Substitutions in a nanobody designed against a hydrogenase subunit D domain protein

The target is a bacterial F420-non-reducing hydrogenase iron-sulfur subunit D domain-containing protein.

Target sequence: MKFNTVPKLTLFHCLNSFEEPSSPIDGCEVKTVRMACSSMTKDVHLLRAFEAGADAVLVLVCPGKSCRHAEGSLRASKRVDYVKTILDSIGMDGRRLNIFNTTAKDKGAITKIIQNTLLDLQTLGPNPALNHLN

Starting nanobody, numbered sequentially along the chain: QVQLVESGGGLVQAGDSLRLSCAASGLTISKSIVGWFRQAPGREREFVASIFGGTGRTYGTDSVKGRFAISRDNAKNTMYLQMNSLKPEDTAVYYCAAVDFLEGDSIKLYWGQGTQVTVSS

Structure prediction before any mutation:
Amino acid sequence: MKFNTVPKLTLFHCLNSFEEPSSPIDGCEVKTVRMACSSMTKDVHLLRAFEAGADAVLVLVCPGKSCRHAEGSLRASKRVDYVKTILDSIGMDGRRLNIFNTTAKDKGAITKIIQNTLLDLQTLGPNPALNHLN
Amino acid sequence: QVQLVESGGGLVQAGDSLRLSCAASGLTISKSIVGWFRQAPGREREFVASIFGGTGRTYGTDSVKGRFAISRDNAKNTMYLQMNSLKPEDTAVYYCAAVDFLEGDSIKLYWGQGTQVTVSS
């Protein structure tokens, strides 16, 4: 399956992990979901993004943020790992969902994360739910 | 407690049709992601088809497109897989699966016990 338009990415982030650019990002459409703490992104939020048509979902967690002391990032990673297994079980492939520790100041790292995601999507193709079976 | 009960499997000949049913209790299929998987002997379980409860979007693996259709009856809380033009390679145990959305924005995956479909040449 090939893309009819550019890939759609949904980014869950906080103020410290990502800063929205003033201009569009080349090669993709980015929807951002700003949260007080992106390590609190829940399973439902991630699955709803795919139901809405996201080709890939990124969770960007700042290293200095903690929802409950130092373990917030670890709990978020465990939730993402679980949702990856769900994505495999519903025919979407868990590689569409990833989590990273980022700071908004390091735009090079964020650019590389997005570029690597777009590379993965060349193999994965568009969200399969956009091409109905019936 | 959540239960998924498959029915409708059986022995048929190549070219025949079957309709599988998955009756759900303990969750509401119109608010769930529900789907079908199959496992042939000696092979890994593979995805067949799913339907999103919210949007009603359906999708499935390429090997079944044009032959299988997935649907639901919300009043009966039941999902169906219509299998047409069956081939011997469709022989497998077919499992119903559901992703339920729980309190606190968490999710849980449930599996049925499976129903055997055997397609003879």

All structures and binding effects here are computed rather than measured.

Q: Is binding impaired by changing phenylalanine 52 to leucine and threonine 58 to serine, both in the binder's CDR2?

A: No, it is predicted to be preserved, and the starting design remains the parent sequence. Leu52 still rests against target Glu51 but loses Ala129. Ser58 keeps the backbone pairing with target Leu133 while giving up threonine's other contacts. New hydrogen bonds elsewhere, to target Glu51 and Asn131, may compensate.

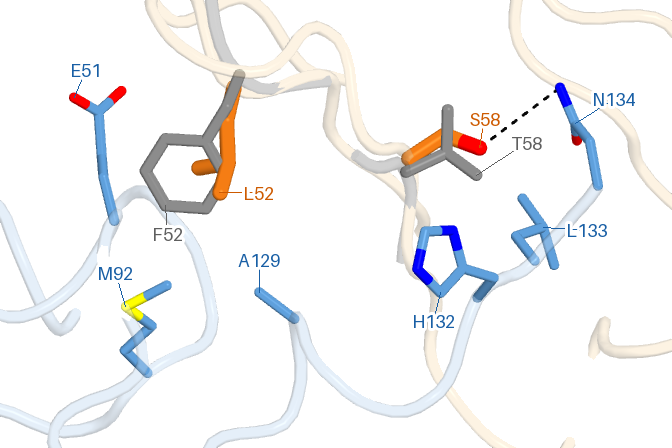
Phenylalanine 52 to leucine and threonine 58 to serine, with old side chains gray, new ones orange, and target residues including Glu51, Ala129 and Leu133 blue. The close-ups each come from a single predicted structure, whose polar contacts are dashed; a bond that most other predictions lack is treated as absent in the text.

Q: With tyrosine 59 to tryptophan in CDR2, is binding tightened or loosened?

A: Tightened, according to the prediction, so this variant becomes the parent sequence. Like tyrosine, Trp59 hydrogen-bonds to the backbone of target Ile90 and lies against Ile90, Met92, Pro128 and Ala129. The larger ring probably fills this nonpolar patch more fully while still offering a hydrogen-bond donor.

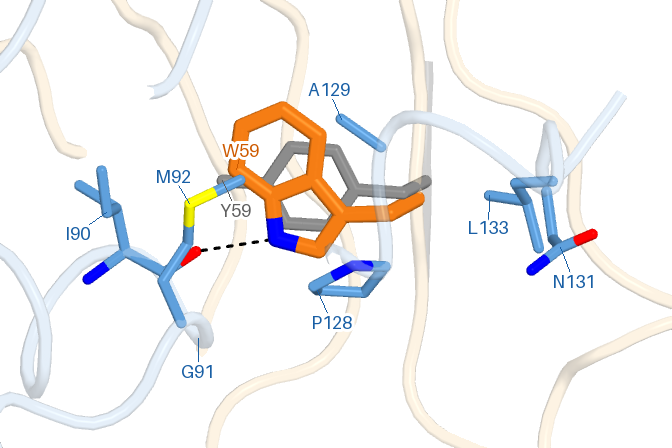
Tyrosine 59 to tryptophan, with target Ile90, Met92, Pro128 and Ala129.

Q: Is binding stronger or weaker with glycine 53 to alanine in CDR2 and aspartate 105 to glycine in CDR3?

A: Stronger, as modelled, and both substitutions are carried forward. Position 53 has no lasting target contact before or after. Asp105 leans on target Lys42, whereas Gly105 pairs with the backbone of target Asp43 and Val44, and binder Ile107 gains a backbone hydrogen bond to Asp43. Glycine's flexibility may help the loop settle, but neither substitution is tested alone.

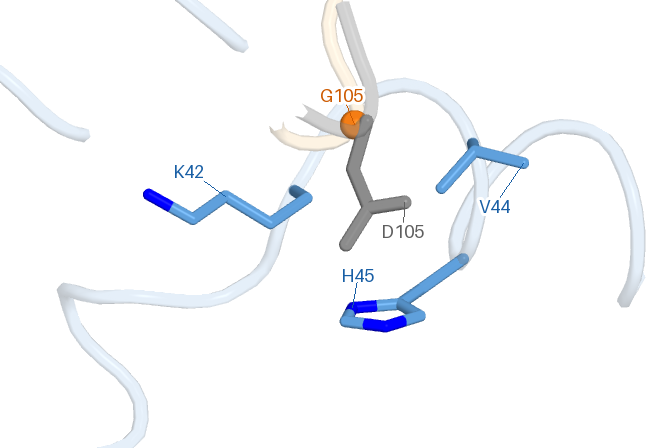
Aspartate 105 to glycine, with target Lys42, Val44 and His45.

Q: Rank lysine 31 to serine, in CDR1, against the parent sequence: which is predicted to bind more strongly?

A: Neither; they are predicted to be equivalent, so Lys31 stays. Lysine makes no consistent contact, while Ser31 forms a backbone hydrogen bond to target Arg48. That gain may be offset as binder Thr55 loses its hydrogen bond to target Glu51 and binder Val99 loses its packing against target Ile86.

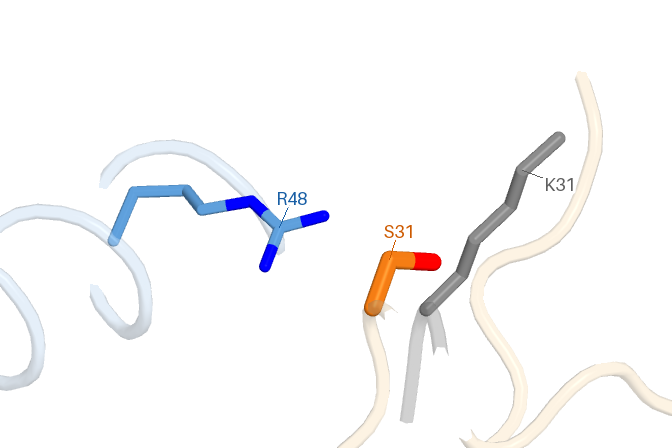
Lysine 31 to serine, with target Arg48.

Q: Is binding impaired by glycine 54 to arginine in CDR2?

A: Not at all; predicted binding is enhanced, and Arg54 joins the parent sequence. Glycine only grazes target Glu51, whereas arginine forms a salt bridge with it and lies against both Glu51 and Arg48. These gains seem to outweigh the nearby positive charge of target Arg48 and the loss of binder Thr55's hydrogen bonds to Glu51.

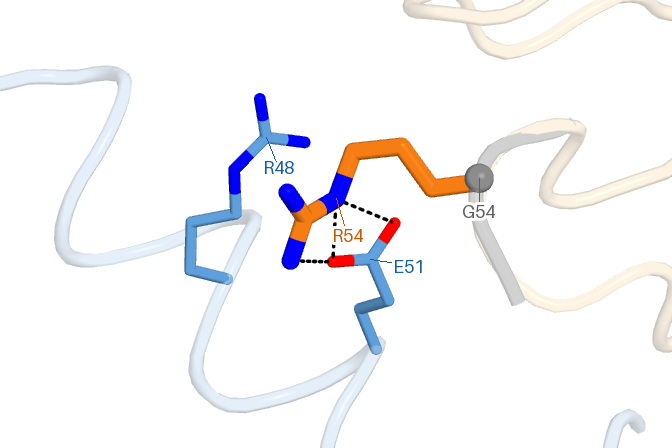
Glycine 54 to arginine, with target Arg48 and Glu51.

Q: With serine 106 to phenylalanine in CDR3, is binding tightened or loosened?

A: Seemingly neither, as computed, and the parent sequence stands. Both residues only brush target Asp43, so the added ring finds no real surface to cover.

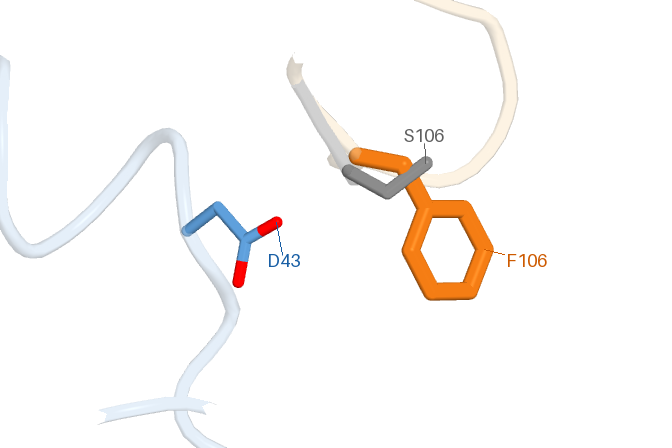
Serine 106 to phenylalanine, with target Asp43.

Q: Pick the word for binding after threonine 58 to alanine in CDR2: stronger or weaker?

A: Neither; it is predicted to be about equal, and Thr58 stays. Alanine loses threonine's additional hydrogen bonds to target Leu133 and Asn134 and its packing against Asn134, but keeps the backbone pairing with Leu133. Together with the earlier serine variant, this suggests that the side chain contributes little here.

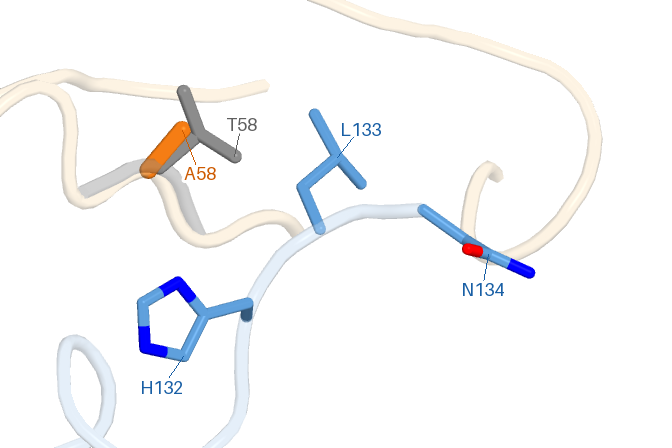
Threonine 58 to alanine, with target His132, Leu133 and Asn134.

Q: Which is predicted to bind more strongly, the parent sequence or a variant combining threonine 58 to alanine with isoleucine 107 to threonine in CDR3?

A: Neither; they look equivalent in the prediction, and the pair is not kept. Ala58 again retains only its backbone pairing. Thr107 gives up isoleucine's nonpolar contacts with target Leu47, Tyr82 and Ile86, but adds a side-chain hydrogen bond to Asp43 and a backbone one to Tyr82. The polar gains may balance the lost packing.

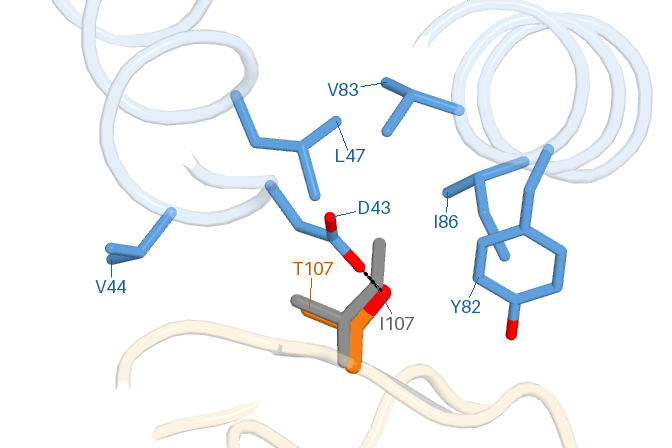
Isoleucine 107 to threonine, with target Asp43, Leu47, Tyr82 and Ile86.

Q: Is binding impaired by arginine 54 to tyrosine in CDR2?

A: Yes, it is predicted to be impaired, so Arg54 stays. Tyrosine touches target Glu51 and forms a backbone hydrogen bond to it, but the salt bridge and the packing against target Arg48 disappear. Binder Ser50 and Trp59 also lose hydrogen bonds to the target backbone. Binder Thr55 regains its bonds to Glu51, yet these neutral interactions apparently cannot replace the charge pair.

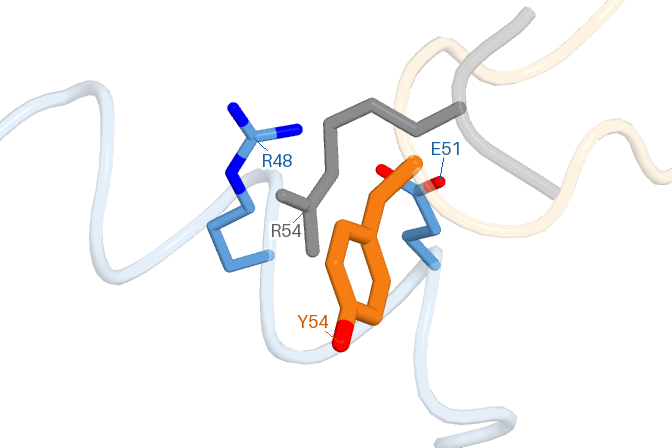
Arginine 54 to tyrosine, with target Arg48 and Glu51.

Q: Does glycine 104 to aspartate, in CDR3, tighten or loosen binding?

A: Neither, by the look of the model, and Gly104 is retained. Both residues make only glancing contact with target Lys42. The new negative charge could in principle pair with that lysine, but no salt bridge appears.

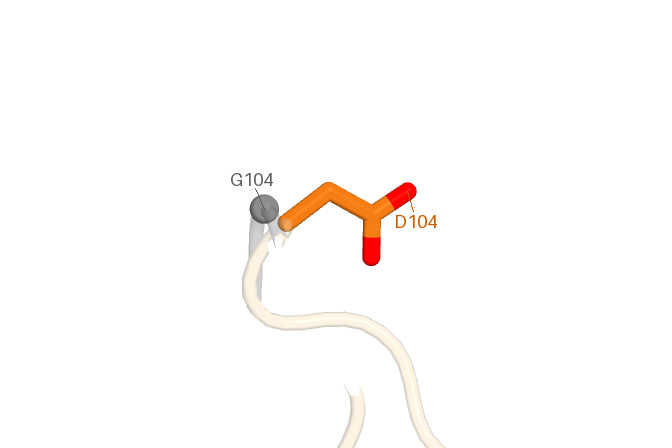
Glycine 104 to aspartate, with no target residue near enough to be drawn.

Q: Is binding stronger or weaker with isoleucine 107 to threonine on its own?

A: Neither; computed binding is about equal, and Ile107 stays. Threonine again trades nonpolar packing for hydrogen bonds to target Asp43 and Tyr82, while preserving the existing backbone bond to Asp43. Binder Val99 and Leu109 pick up contacts with target Ile86 and Ser89, respectively, which may help cover the loss.

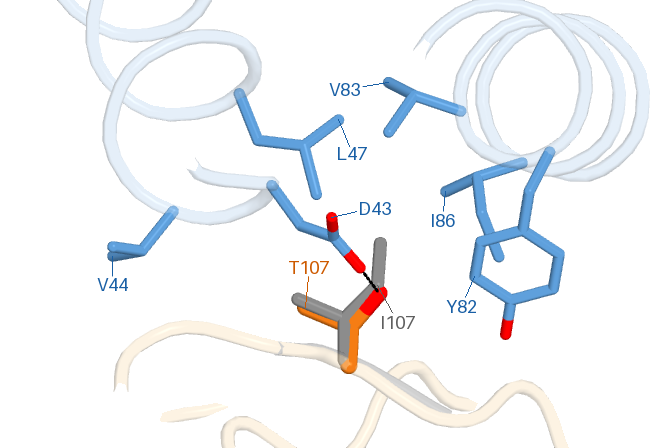
Isoleucine 107 to threonine, with target Asp43, Leu47, Tyr82 and Ile86.

Q: Rank phenylalanine 52 to serine in CDR2, plus glycine 104 to tryptophan in CDR3, against the parent sequence: which is expected to bind more strongly?

A: The parent sequence, by a wide predicted margin, so it is retained. Phe52 nestles against target Phe50, Glu51, Met92 and Ala129, whereas serine offers only a hydrogen bond to Glu51. Binder Arg54 also loses its salt bridge. Trp104, like glycine, hardly reaches target Lys42. Since the earlier Leu52 variant is tolerated, lost nonpolar bulk at 52 is the likelier cause, though the two substitutions are not separated.

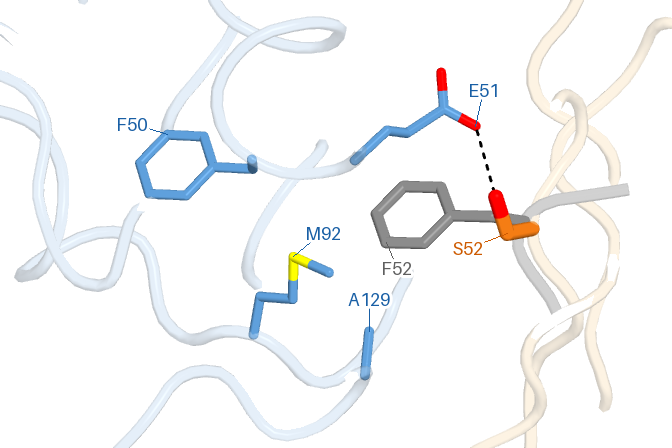
Phenylalanine 52 to serine, with target Phe50, Glu51, Met92 and Ala129.

Q: Is binding impaired by isoleucine 107 to phenylalanine in CDR3?

A: Yes, modelled binding is impaired, and the variant is dropped. The ring keeps isoleucine's packing partners and adds target Val83, but the backbone hydrogen bond to target Asp43 is lost. Binder Ile33 also parts from target Leu47. Isoleucine and threonine both preserve that bond, so the larger side chain may push the loop out of position.

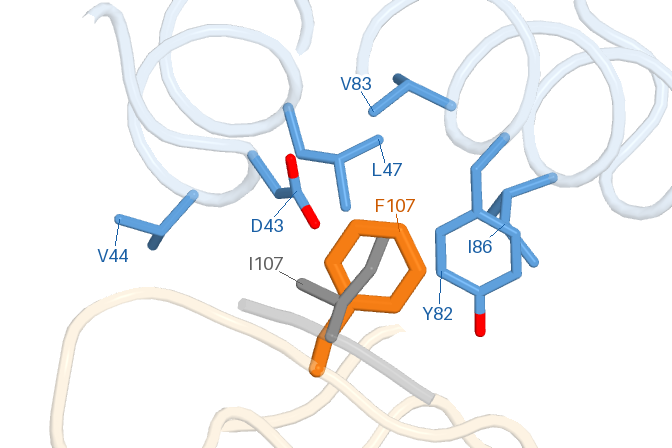
Isoleucine 107 to phenylalanine, with target Asp43, Leu47, Tyr82, Val83 and Ile86.

Q: With isoleucine 29 to valine in CDR1, is binding tightened or loosened?

A: Seemingly neither, in the prediction, and the parent sequence is unchanged. Neither residue holds a contact with the target, so trimming one carbon leaves the interface as it is.

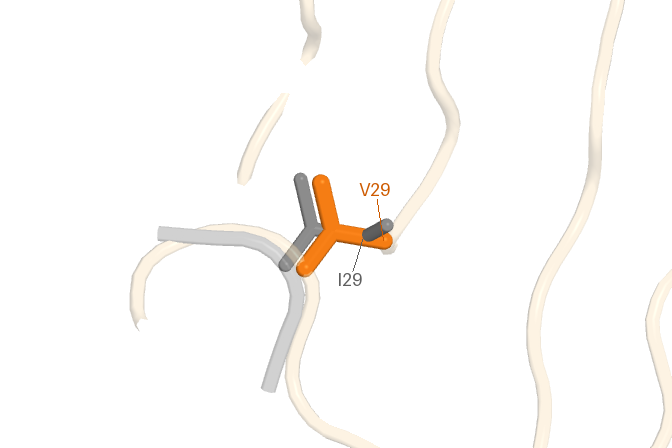
Isoleucine 29 to valine, with no target residue near enough to be drawn.

Q: Pick the word for binding after valine 99 to tryptophan and isoleucine 107 to lysine, both in CDR3: stronger or weaker?

A: Weaker, according to the prediction, so neither is kept. Trp99 presses against target Ile86, Ser89 and Ile90, where valine makes little contact. Lys107 forms a salt bridge with target Asp43 and a backbone hydrogen bond to Tyr82, but loses the backbone bond to Asp43 and the packing against Leu47, Tyr82 and Ile86. The missing bond echoes the Phe107 variant, although either substitution could be responsible.

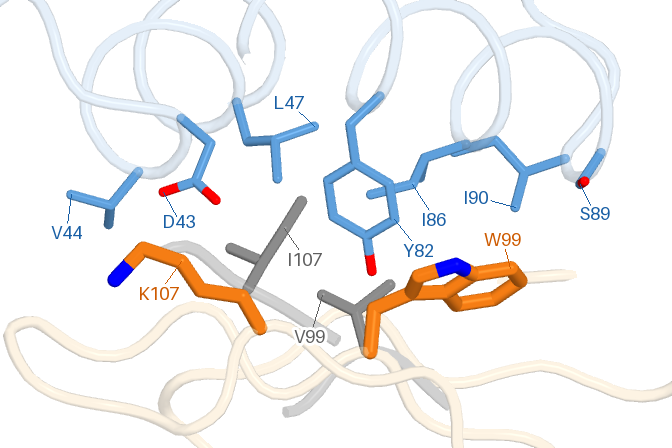
Valine 99 to tryptophan and isoleucine 107 to lysine, with target Asp43, Tyr82, Ile86, Ser89 and Ile90.

The best design overall carries glycine 53 to alanine, glycine 54 to arginine, tyrosine 59 to tryptophan and aspartate 105 to glycine. It is predicted to bind far better than the starting nanobody, and its interface is modelled with confidence.

Final sequence: QVQLVESGGGLVQAGDSLRLSCAASGLTISKSIVGWFRQAPGREREFVASIFARTGRTWGTDSVKGRFAISRDNAKNTMYLQMNSLKPEDTAVYYCAAVDFLEGGSIKLYWGQGTQVTVSS

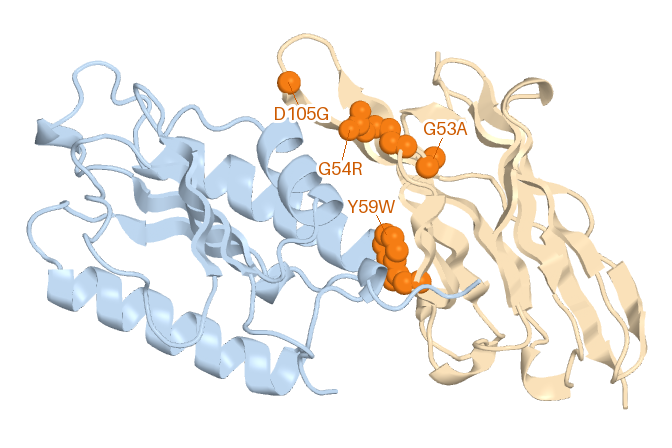
The whole final complex, with the target pale blue, the binder pale orange and side chains that differ from the start as orange spheres.

Against this target, the predictions favor an interface carried mainly by CDR2 and CDR3. In CDR2, they favor tryptophan at 59 against target Ile90, Met92, Pro128 and Ala129, a sizeable nonpolar residue such as phenylalanine at 52, and arginine at 54 to pair with target Glu51. In CDR3, they favor backbone hydrogen bonds to target Asp43 and Val44, seen with glycine at 105 (introduced alongside alanine at 53) and a compact, beta-branched isoleucine or threonine at 107.

Binder positions 29, 31, 58 and 106 tolerate the substitutions tried without predicted gain, as does 104 with aspartate. The predictions argue against trading Arg54 for tyrosine, placing phenylalanine at 107, or combining Ser52 with Trp104 or Trp99 with Lys107. Extra bulk or a new charge pair appears worthwhile only where the central packing and the backbone bond from position 107 to target Asp43 survive.